The starting design is an antibody Fv that sits across helices and a neighbouring strand of its target, a BON domain-containing protein from Pirellulaceae.

Target sequence: MISSSMKDIRSRVVTALAASSNPRLRFIQVELDEEHENTVCLSGRVASFYQKQLAQELVRSIDSDVEVRNDLRVDDSTW

Starting Fv: VH: QVQLVQSGAEVKKPGASVKVSCKAFGYTFTDSFIHWVRQAPGQGLEWVGWIIPHAGYTNYAQKFQGRVTMTRDTSISTAYMELSRLRSDDTAVYYCARETPETVAFDIWGQGTMVTVSS VL: DIQMTQSPSSVSASVGDRVTIACRASESVDNYLNWYQQRPGKAPQLLIYAASTLQSGVPSRFSGSGSGTDFTLTINSLQPEDFATYYCQQSYGAPGTFGGGTKLEIK

In silico complex, binder last:
Amino acid sequence: MISSSMKDIRSRVVTALAASSNPRLRFIQVELDEEHENTVCLSGRVASFYQKQLAQELVRSIDSDVEVRNDLRVDDSTW
Amino acid sequence: QVQLVQSGAEVKKPGASVKVSCKAFGYTFTDSFIHWVRQAPGQGLEWVGWIIPHAGYTNYAQKFQGRVTMTRDTSISTAYMELSRLRSDDTAVYYCARETPETVAFDIWGQGTMVTVSS
Amino acid sequence: DIQMTQSPSSVSASVGDRVTIACRASESVDNYLNWYQQRPGKAPQLLIYAASTLQSGVPSRFSGSGSGTDFTLTINSLQPEDFATYYCQQSYGAPGTFGGGTKLEIK
């Protein structure tokens, strides 16, 4: 069950990433976990572990009680 | 064989609306932003807005706010831009372009769609 | 919005010449500065991203330099196919903004 408050959190996360002053974070995909209530899933590719951590901290800054499944792949070989 | 293919040229009267399509080939449509950029005859490039295909979230340049709507259909990898209440100074070529995290640039552009607004 | 000022607005040059085009941002864009080439009647094509990285397939006679606010595109030994309009664009902010363009014409 995906609540309306979780849909709002997803929207706020997408908006924050799209407006990020770190340009590469803009492309991260954000989904809600249908099997785990209160969980946001991050997926896509980032250039560094620093960027991966930065994205996770951005979610927590929006709502510290939300669980984050961080499925971002670090692929610095393609940059 | 990455490409963006746009719908054909349109001739419209003032006050009408136009909807331009942009179909993506050769890459995962939801991995990038789609931007719309226009160019009036003999003029430079003017950003219209972007859409995030995976989420459908949009952002429009202030001058188009209230007249432009950007949508997408992920099942057919297609983005759309609709501009309403057309006026003669909307005459331009309208481009779609993708932006990816690898470049943070518009690395693939559609061929452009000429929209002519005349009475 | 970050303002992009591009100069000159046009330049006449001959095949074999070296041409330099300047782009200035109203505030720092780090290295998020891109260059596009637009031939008459065609869509723009990406030449350079991240200030100095050549896009795949772009000839080595094209080069970009600069960081922060001041950027330069250089074309060494102009070829006939290089006569086009060139645009800079910052992609640091969202949305990115374009310079006014530089039309490169054959002399």
């Amino acid at each position: 069950m995906i609540s309306s408050s979780m849909k709002d959190i997803r929207s706020r996360v997408v908006t924050a990433l799209a407006a990020s002053s770190n340009p590469r974070l803009r492309f991260i995909q954000v989904e809600l976990d249908e099997e785990h209530e209160n969980t946001v899933c991050l997926s896509g590719r980032v250039a560094s572990f620093y960027q991966k951590q930065l994205a996770q901290e951005l979610v927590r800054s929006i709502d510290s009680d939300v669980e984050v499944r961080n499925d971002l792949r670090v692929d610095d070989s393609t940059w | 064989q990455v490409q963006l293919v746009q719908s054909g040229a349109e001739v419209k009267k003032p006050g009408a609306s136009v909807k331009v399509s942009c179909k993506a080939f050769g890459y995962t449509f939801t991995d990038s932003f789609i931007h719309w950029v226009r160019q009036a005859p003999g003029q430079g490039l003017e950003w219209v807005g972007w859409i995030i295909p995976h989420a459908g979230y949009t952002n429009y340049a202030q001058k188009f706010q209230g007249r432009v709507t950007m949508t997408r259909d992920t099942s057919i990898s297609t983005a759309y831009m609709e501009l309403s209440r057309l006026r003669s100074d909307d005459t331009a070529v309208y481009y779609c372009a993708r932006e990816t995290p690898e470049t943070v640039a518009f690395d693939i552009w559609g061929q452009g769609t000429m929209v002519t607004v005349s009475s | 919005d970050i303002q992009m000022t591009q100069s000159p607005s046009s330049v006449s040059a001959s095949v074999g010449d070296r041409v330099t085009i300047a782009c200035r941002a109203s505030e720092s864009v780090d290295n998020y500065l891109n260059w596009y080439q637009q031939r008459p009647g065609k869509a723009p094509q990406l030449l350079i991203y991240a200030a100095s990285t050549l896009q795949s397939g772009v000839p080595s006679r094209f080069s970009g330099s600069g960081s922060g606010t001041d950027f330069t595109l250089t074309i060494n030994s102009l070829q006939p196919e290089d006569f086009a309009t060139y645009y800079c664009q910052q992609s640091y902010g969202a949305p990115g903004t374009f310079g006014g363009g530089t039309k490169l014409e054959i002399k």

Binder residues carry H: or L: for the heavy or light chain, and target residues have no prefix. Numbering is sequential along each chain. Nothing here rests on experiment: structures and binding outcomes alike are predictions.

In the middle of the site, H:F33 lies against A18, R26 and F27, while the CDR-L3 backbone hydrogen-bonds to R26 and L:Y32 covers P23. CDR-H3 meets R24 and F27 and forms a salt bridge from H:E102 to R45. CDR-H2 rests on V14, A18 and Q29, and CDR-H1 also hydrogen-bonds to Q29. Each trial is compared with the baseline, the best design so far.

The H:V104T variant, in CDR-H3, is predicted to be a far worse binder than the baseline. Valine only grazes P23, R24 and F27, yet with threonine no reliable complex emerges. The two side chains are nearly the same size, so the likely trouble is a hydroxyl in nonpolar surroundings.

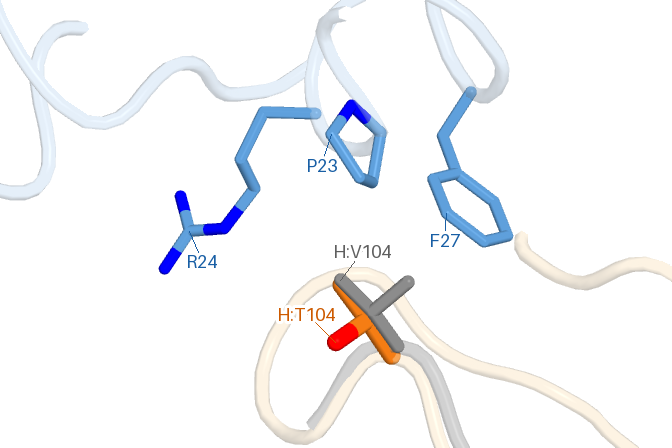
H:V104T, with the old side chain gray, the new one orange, and target residues P23, R24 and F27 blue. Throughout, dashed lines are the polar contacts of just the one model drawn; the text goes by what most predictions agree on, which may be fewer bonds.

With L:G96F, in CDR-L3, predicted binding goes up, and the edit is carried forward. Glycine has no lasting target contact, whereas phenylalanine lies against R26, plausibly giving the arginine an aromatic face to rest on. H:V104 also settles against R24, though the L:G93 backbone loses its hydrogen bond to R26.

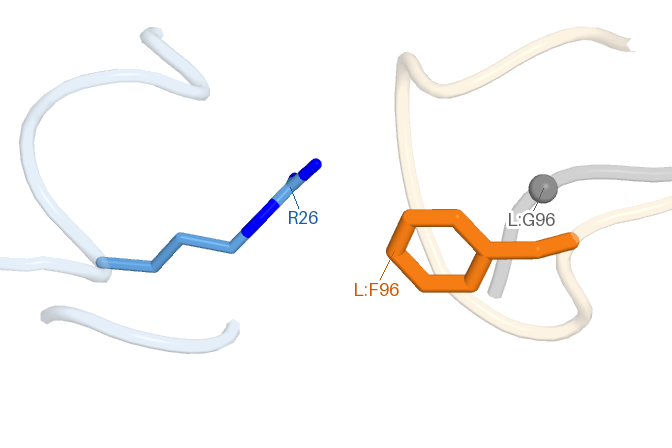
L:G96F beside target residue R26.

L:Y32A, in CDR-L1, is a large predicted setback. The tyrosine covers P23, and with alanine the Fv cannot be placed with confidence. Aromatic rings pair well with proline, and a methyl group probably cannot replace that surface.

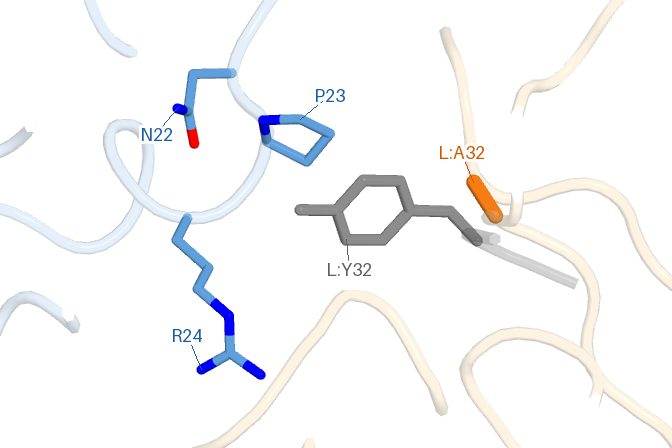
L:Y32A overlaid on the earlier pose, with target residues N22, P23 and R24.

Compared with the baseline, H:V104L is predicted to reduce affinity. Leucine trades valine's contact with R24 for P23 and F27, and L:Y92 comes off P23. Taken with the threonine result, this suggests that the position needs a compact shape as well as nonpolar character.

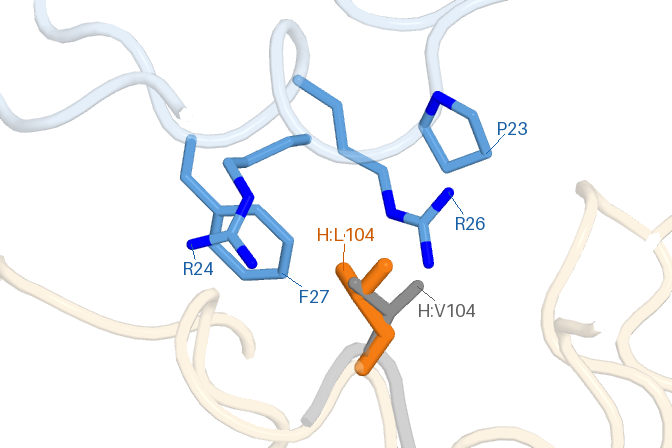
H:V104L among target residues P23, R24, R26 and F27.

The H:H54S variant, in CDR-H2, is modelled as a worse binder than the baseline. Histidine lies along Q29 and hydrogen-bonds to the V30 backbone. Serine, apparently too short to reach that strand, only brushes R10. The hydrogen bond from H:D31 to Q29 goes too.

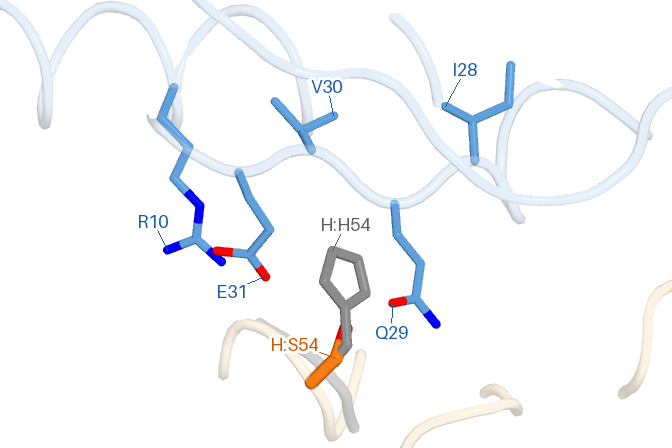
H:H54S with target residues R10 and I28 through E31.

With L:F96W, predicted binding drops steeply. Tryptophan still meets R26, as phenylalanine does, but L:Y92 loses its contact with P23. The larger ring may crowd CDR-L3, although the contacts hardly explain so large a fall.

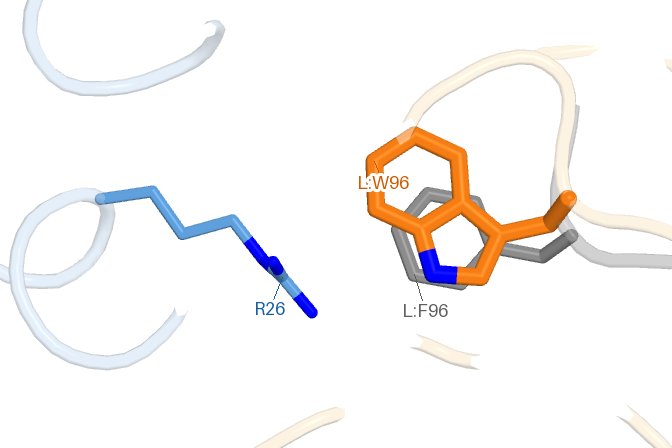
L:F96W next to target residue R26.

H:H54Y is a predicted improvement and joins the baseline. Tyrosine keeps both the packing against Q29 and the hydrogen bond to the V30 backbone. Its larger ring may fit the strand better, but no new contact accounts for the gain. H:D31 again loses its bond to Q29, so that loss alone is unlikely to explain the serine result.

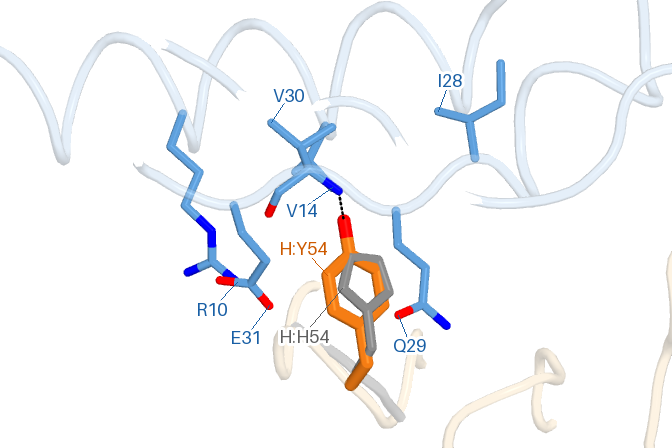
H:H54Y with target residues R10, V14 and I28 through E31.

Next door, H:A55W is predicted to reduce affinity sharply. Alanine makes only glancing contact with R10, and tryptophan leaves the complex without a dependable arrangement. There is probably too little room for an indole here.

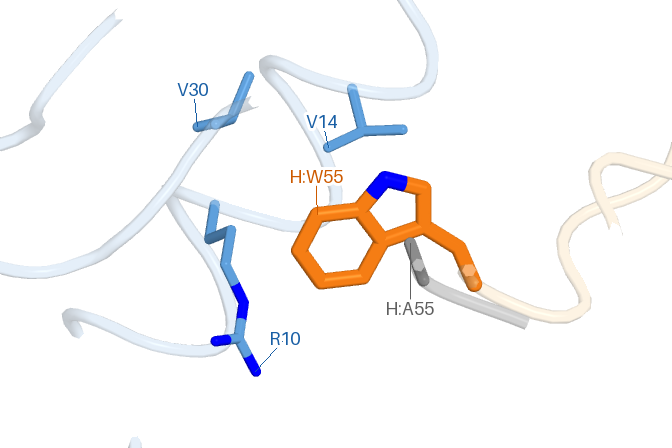
H:A55W near target residues R10, V14 and V30.

The L:Y92H variant, in CDR-L3, is expected to bind about as well as the baseline, which keeps tyrosine. Histidine retains the packing against S21 and P23 and the main-chain hydrogen bond to R26. It gives up tyrosine's bond to the S21 backbone, seemingly at little cost.

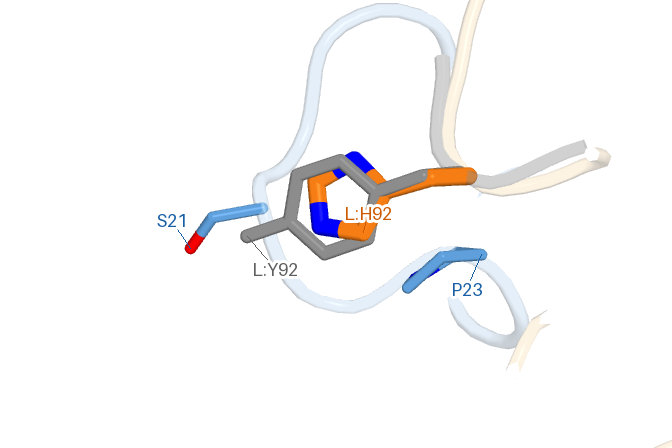
L:Y92H beside target residues S21 and P23.

With H:I52T, in CDR-H2, computed binding falls a long way. Isoleucine just skims V14 and A18, but the threonine variant finds no convincing placement. A smaller, polar side chain may suit this nonpolar helix face poorly, or may support the loop less well.

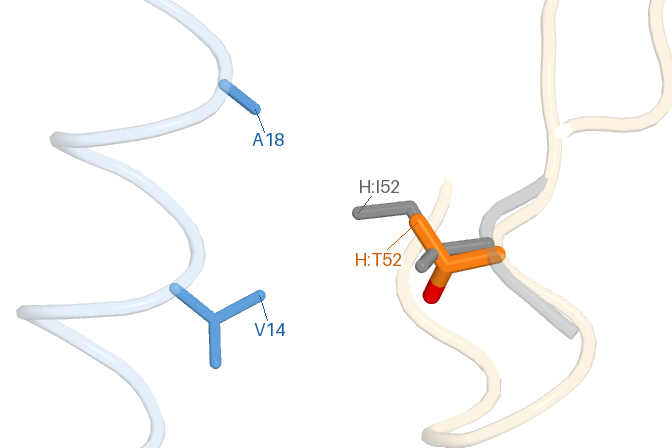
H:I52T overlaid on the earlier pose, with target residues V14 and A18.

H:E99D, in CDR-H3, is a predicted setback. Aspartate keeps glutamate's salt bridge to R26 and its contact with F27, but L:Y92 loses its hydrogen bonds to S21 and R26. Making the bridge with a shorter side chain may shift the target relative to CDR-L3.

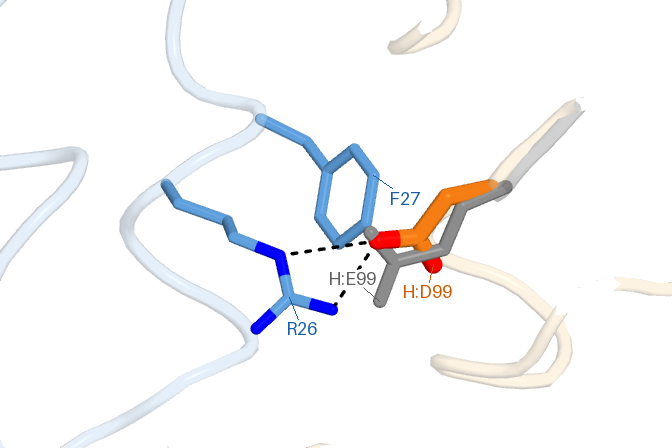
H:E99D with target residues R26 and F27.

Relative to the baseline, H:T100L is predicted to weaken binding greatly. This CDR-H3 threonine scarcely reaches F27, and with leucine the binding mode becomes uncertain. So slight a contact does not explain the result, which may instead reflect the shape of the loop.

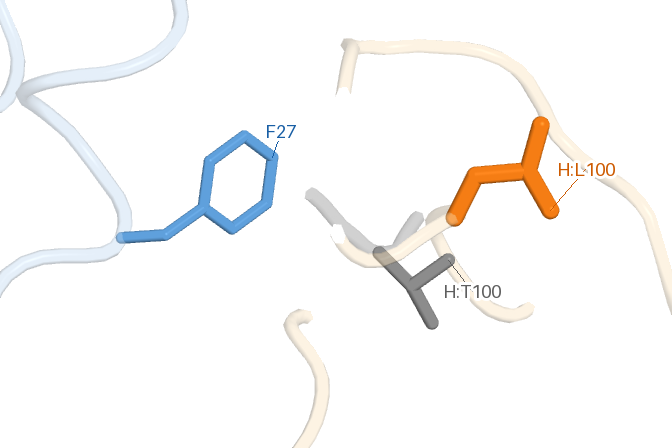
H:T100L overlaid on the earlier pose, with target residue F27.

The H:A55F variant is modelled as a far worse binder than the baseline. Alanine's light touch on R10 gives way to a complex with no trustworthy geometry. Phenylalanine thus behaves like tryptophan, strengthening the inference that space is tight.

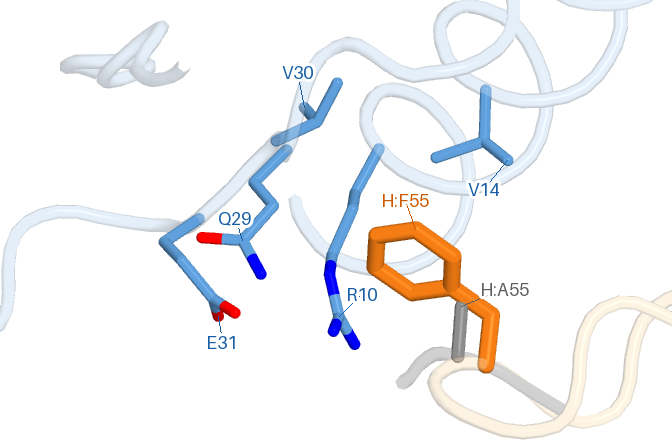
H:A55F near target residues R10, V14 and Q29 through E31.

With H:F33I, in CDR-H1, predicted binding rises, and the edit is kept. Like phenylalanine, isoleucine sits against R26 and F27. Around it, H:W50 gains contact with R26, H:Y54 now packs against V30, and H:Y57 moves from S11 to T15. The smaller side chain seems to let CDR-H2 settle closer.

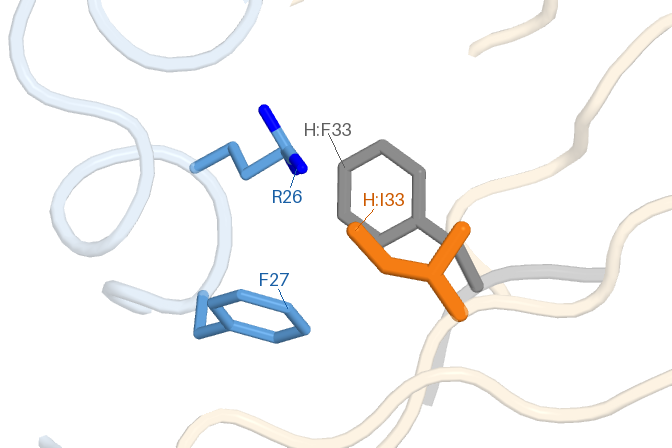
H:F33I beside target residues R26 and F27.

H:E99W is a severe predicted setback. Glutamate pairs with R26 and lies against F27, whereas tryptophan yields no well-defined complex. Lost charge and added bulk could both contribute, and this edit cannot separate them.

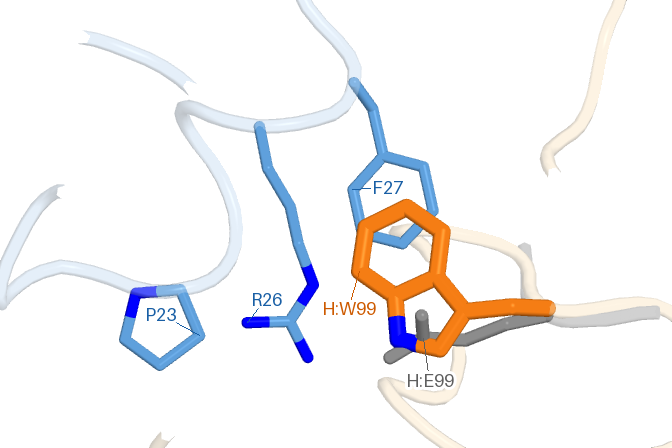
H:E99W overlaid on the earlier pose, with target residues P23, R26 and F27.

The reversal H:Y54H is predicted to roughly preserve affinity, and tyrosine stays. Histidine makes the same contacts with Q29 and V30 and adds a hydrogen bond from its backbone to R10, while H:A55 reaches V14. Tyrosine's earlier advantage apparently depends on context, since it disappears with H:I33 in place.

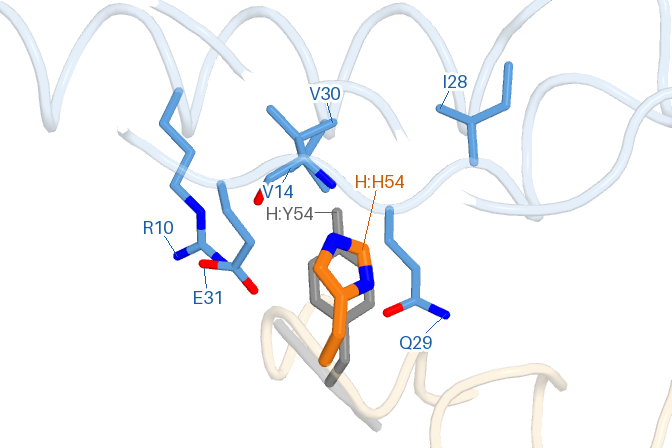
H:Y54H with target residues R10, V14 and I28 through E31.

The L:Y92L variant is computed to be about as good a binder as the baseline and is not carried forward. Leucine drops tyrosine's contacts with S21 and leans on P23 instead. The hydrogen bond to R26, made by the main chain, survives.

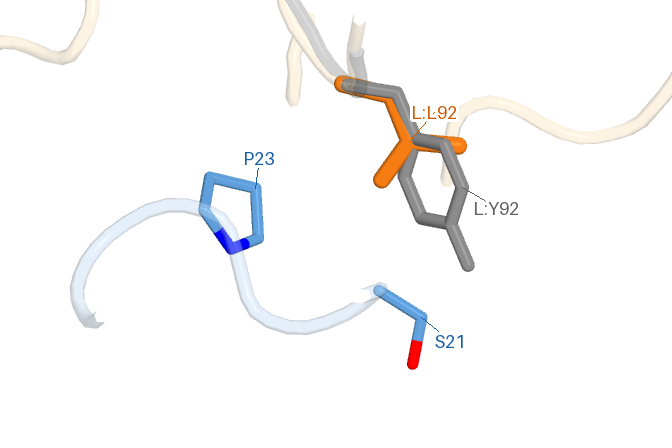
L:Y92L beside target residues S21 and P23.

With L:Y92Q, predicted binding stays about level, and the baseline is unchanged. Glutamine likewise swaps S21 for P23 and keeps the backbone bond to R26, while H:V104 also picks up P23. That such different side chains serve similarly suggests the backbone matters most here.

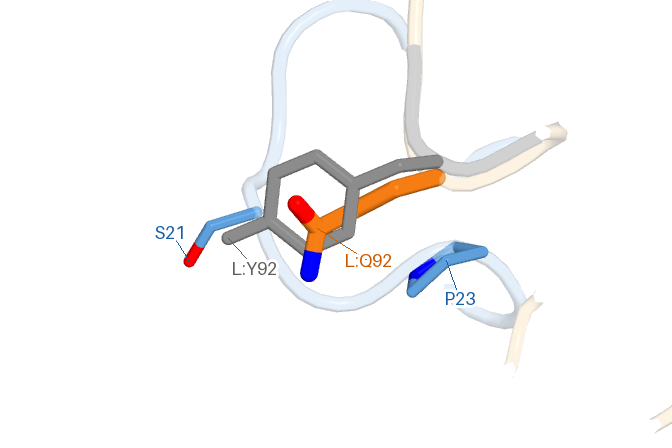
L:Y92Q beside target residues S21 and P23.

The best design overall carries L:G96F, H:H54Y and H:F33I. It is predicted to bind far better than the start, and its interface is modelled with confidence.

Final Fv: VH: QVQLVQSGAEVKKPGASVKVSCKAFGYTFTDSIIHWVRQAPGQGLEWVGWIIPYAGYTNYAQKFQGRVTMTRDTSISTAYMELSRLRSDDTAVYYCARETPETVAFDIWGQGTMVTVSS VL: DIQMTQSPSSVSASVGDRVTIACRASESVDNYLNWYQQRPGKAPQLLIYAASTLQSGVPSRFSGSGSGTDFTLTINSLQPEDFATYYCQQSYGAPFTFGGGTKLEIK

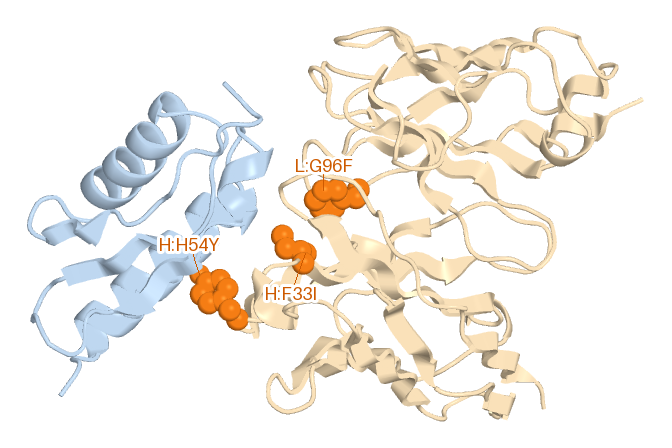
The whole final complex, with the target pale blue, the binder pale orange, and the side chains from L:G96F, H:H54Y and H:F33I as orange spheres.

For this target, the predictions favor a binder built around R26 and F27. That means glutamate at H:99 for its charge and reach, phenylalanine at L:96, isoleucine over phenylalanine at H:33, and backbone hydrogen bonds from L:S91 and L:Y92 to R26. On one flank they favor tyrosine at L:32 over P23. On the other they favor a hydrogen-bonding ring at H:54, tyrosine or histidine, against Q29 and V30. H:W50 and H:Y57 cover the helix around A18, H:P101 meets R24 and F27, and H:E102 pairs with R45 despite lying near the like-charged D75, though no trial tests these four.

The side chain at L:92 can vary, but light contact elsewhere does not imply such freedom: the predictions favor keeping H:I52, H:A55, H:T100 and H:V104. They argue against threonine at H:52 or H:104, leucine at H:100 or H:104, large rings at H:55, tryptophan at L:96 or H:99, and shortening to alanine at L:32, serine at H:54 or aspartate at H:99.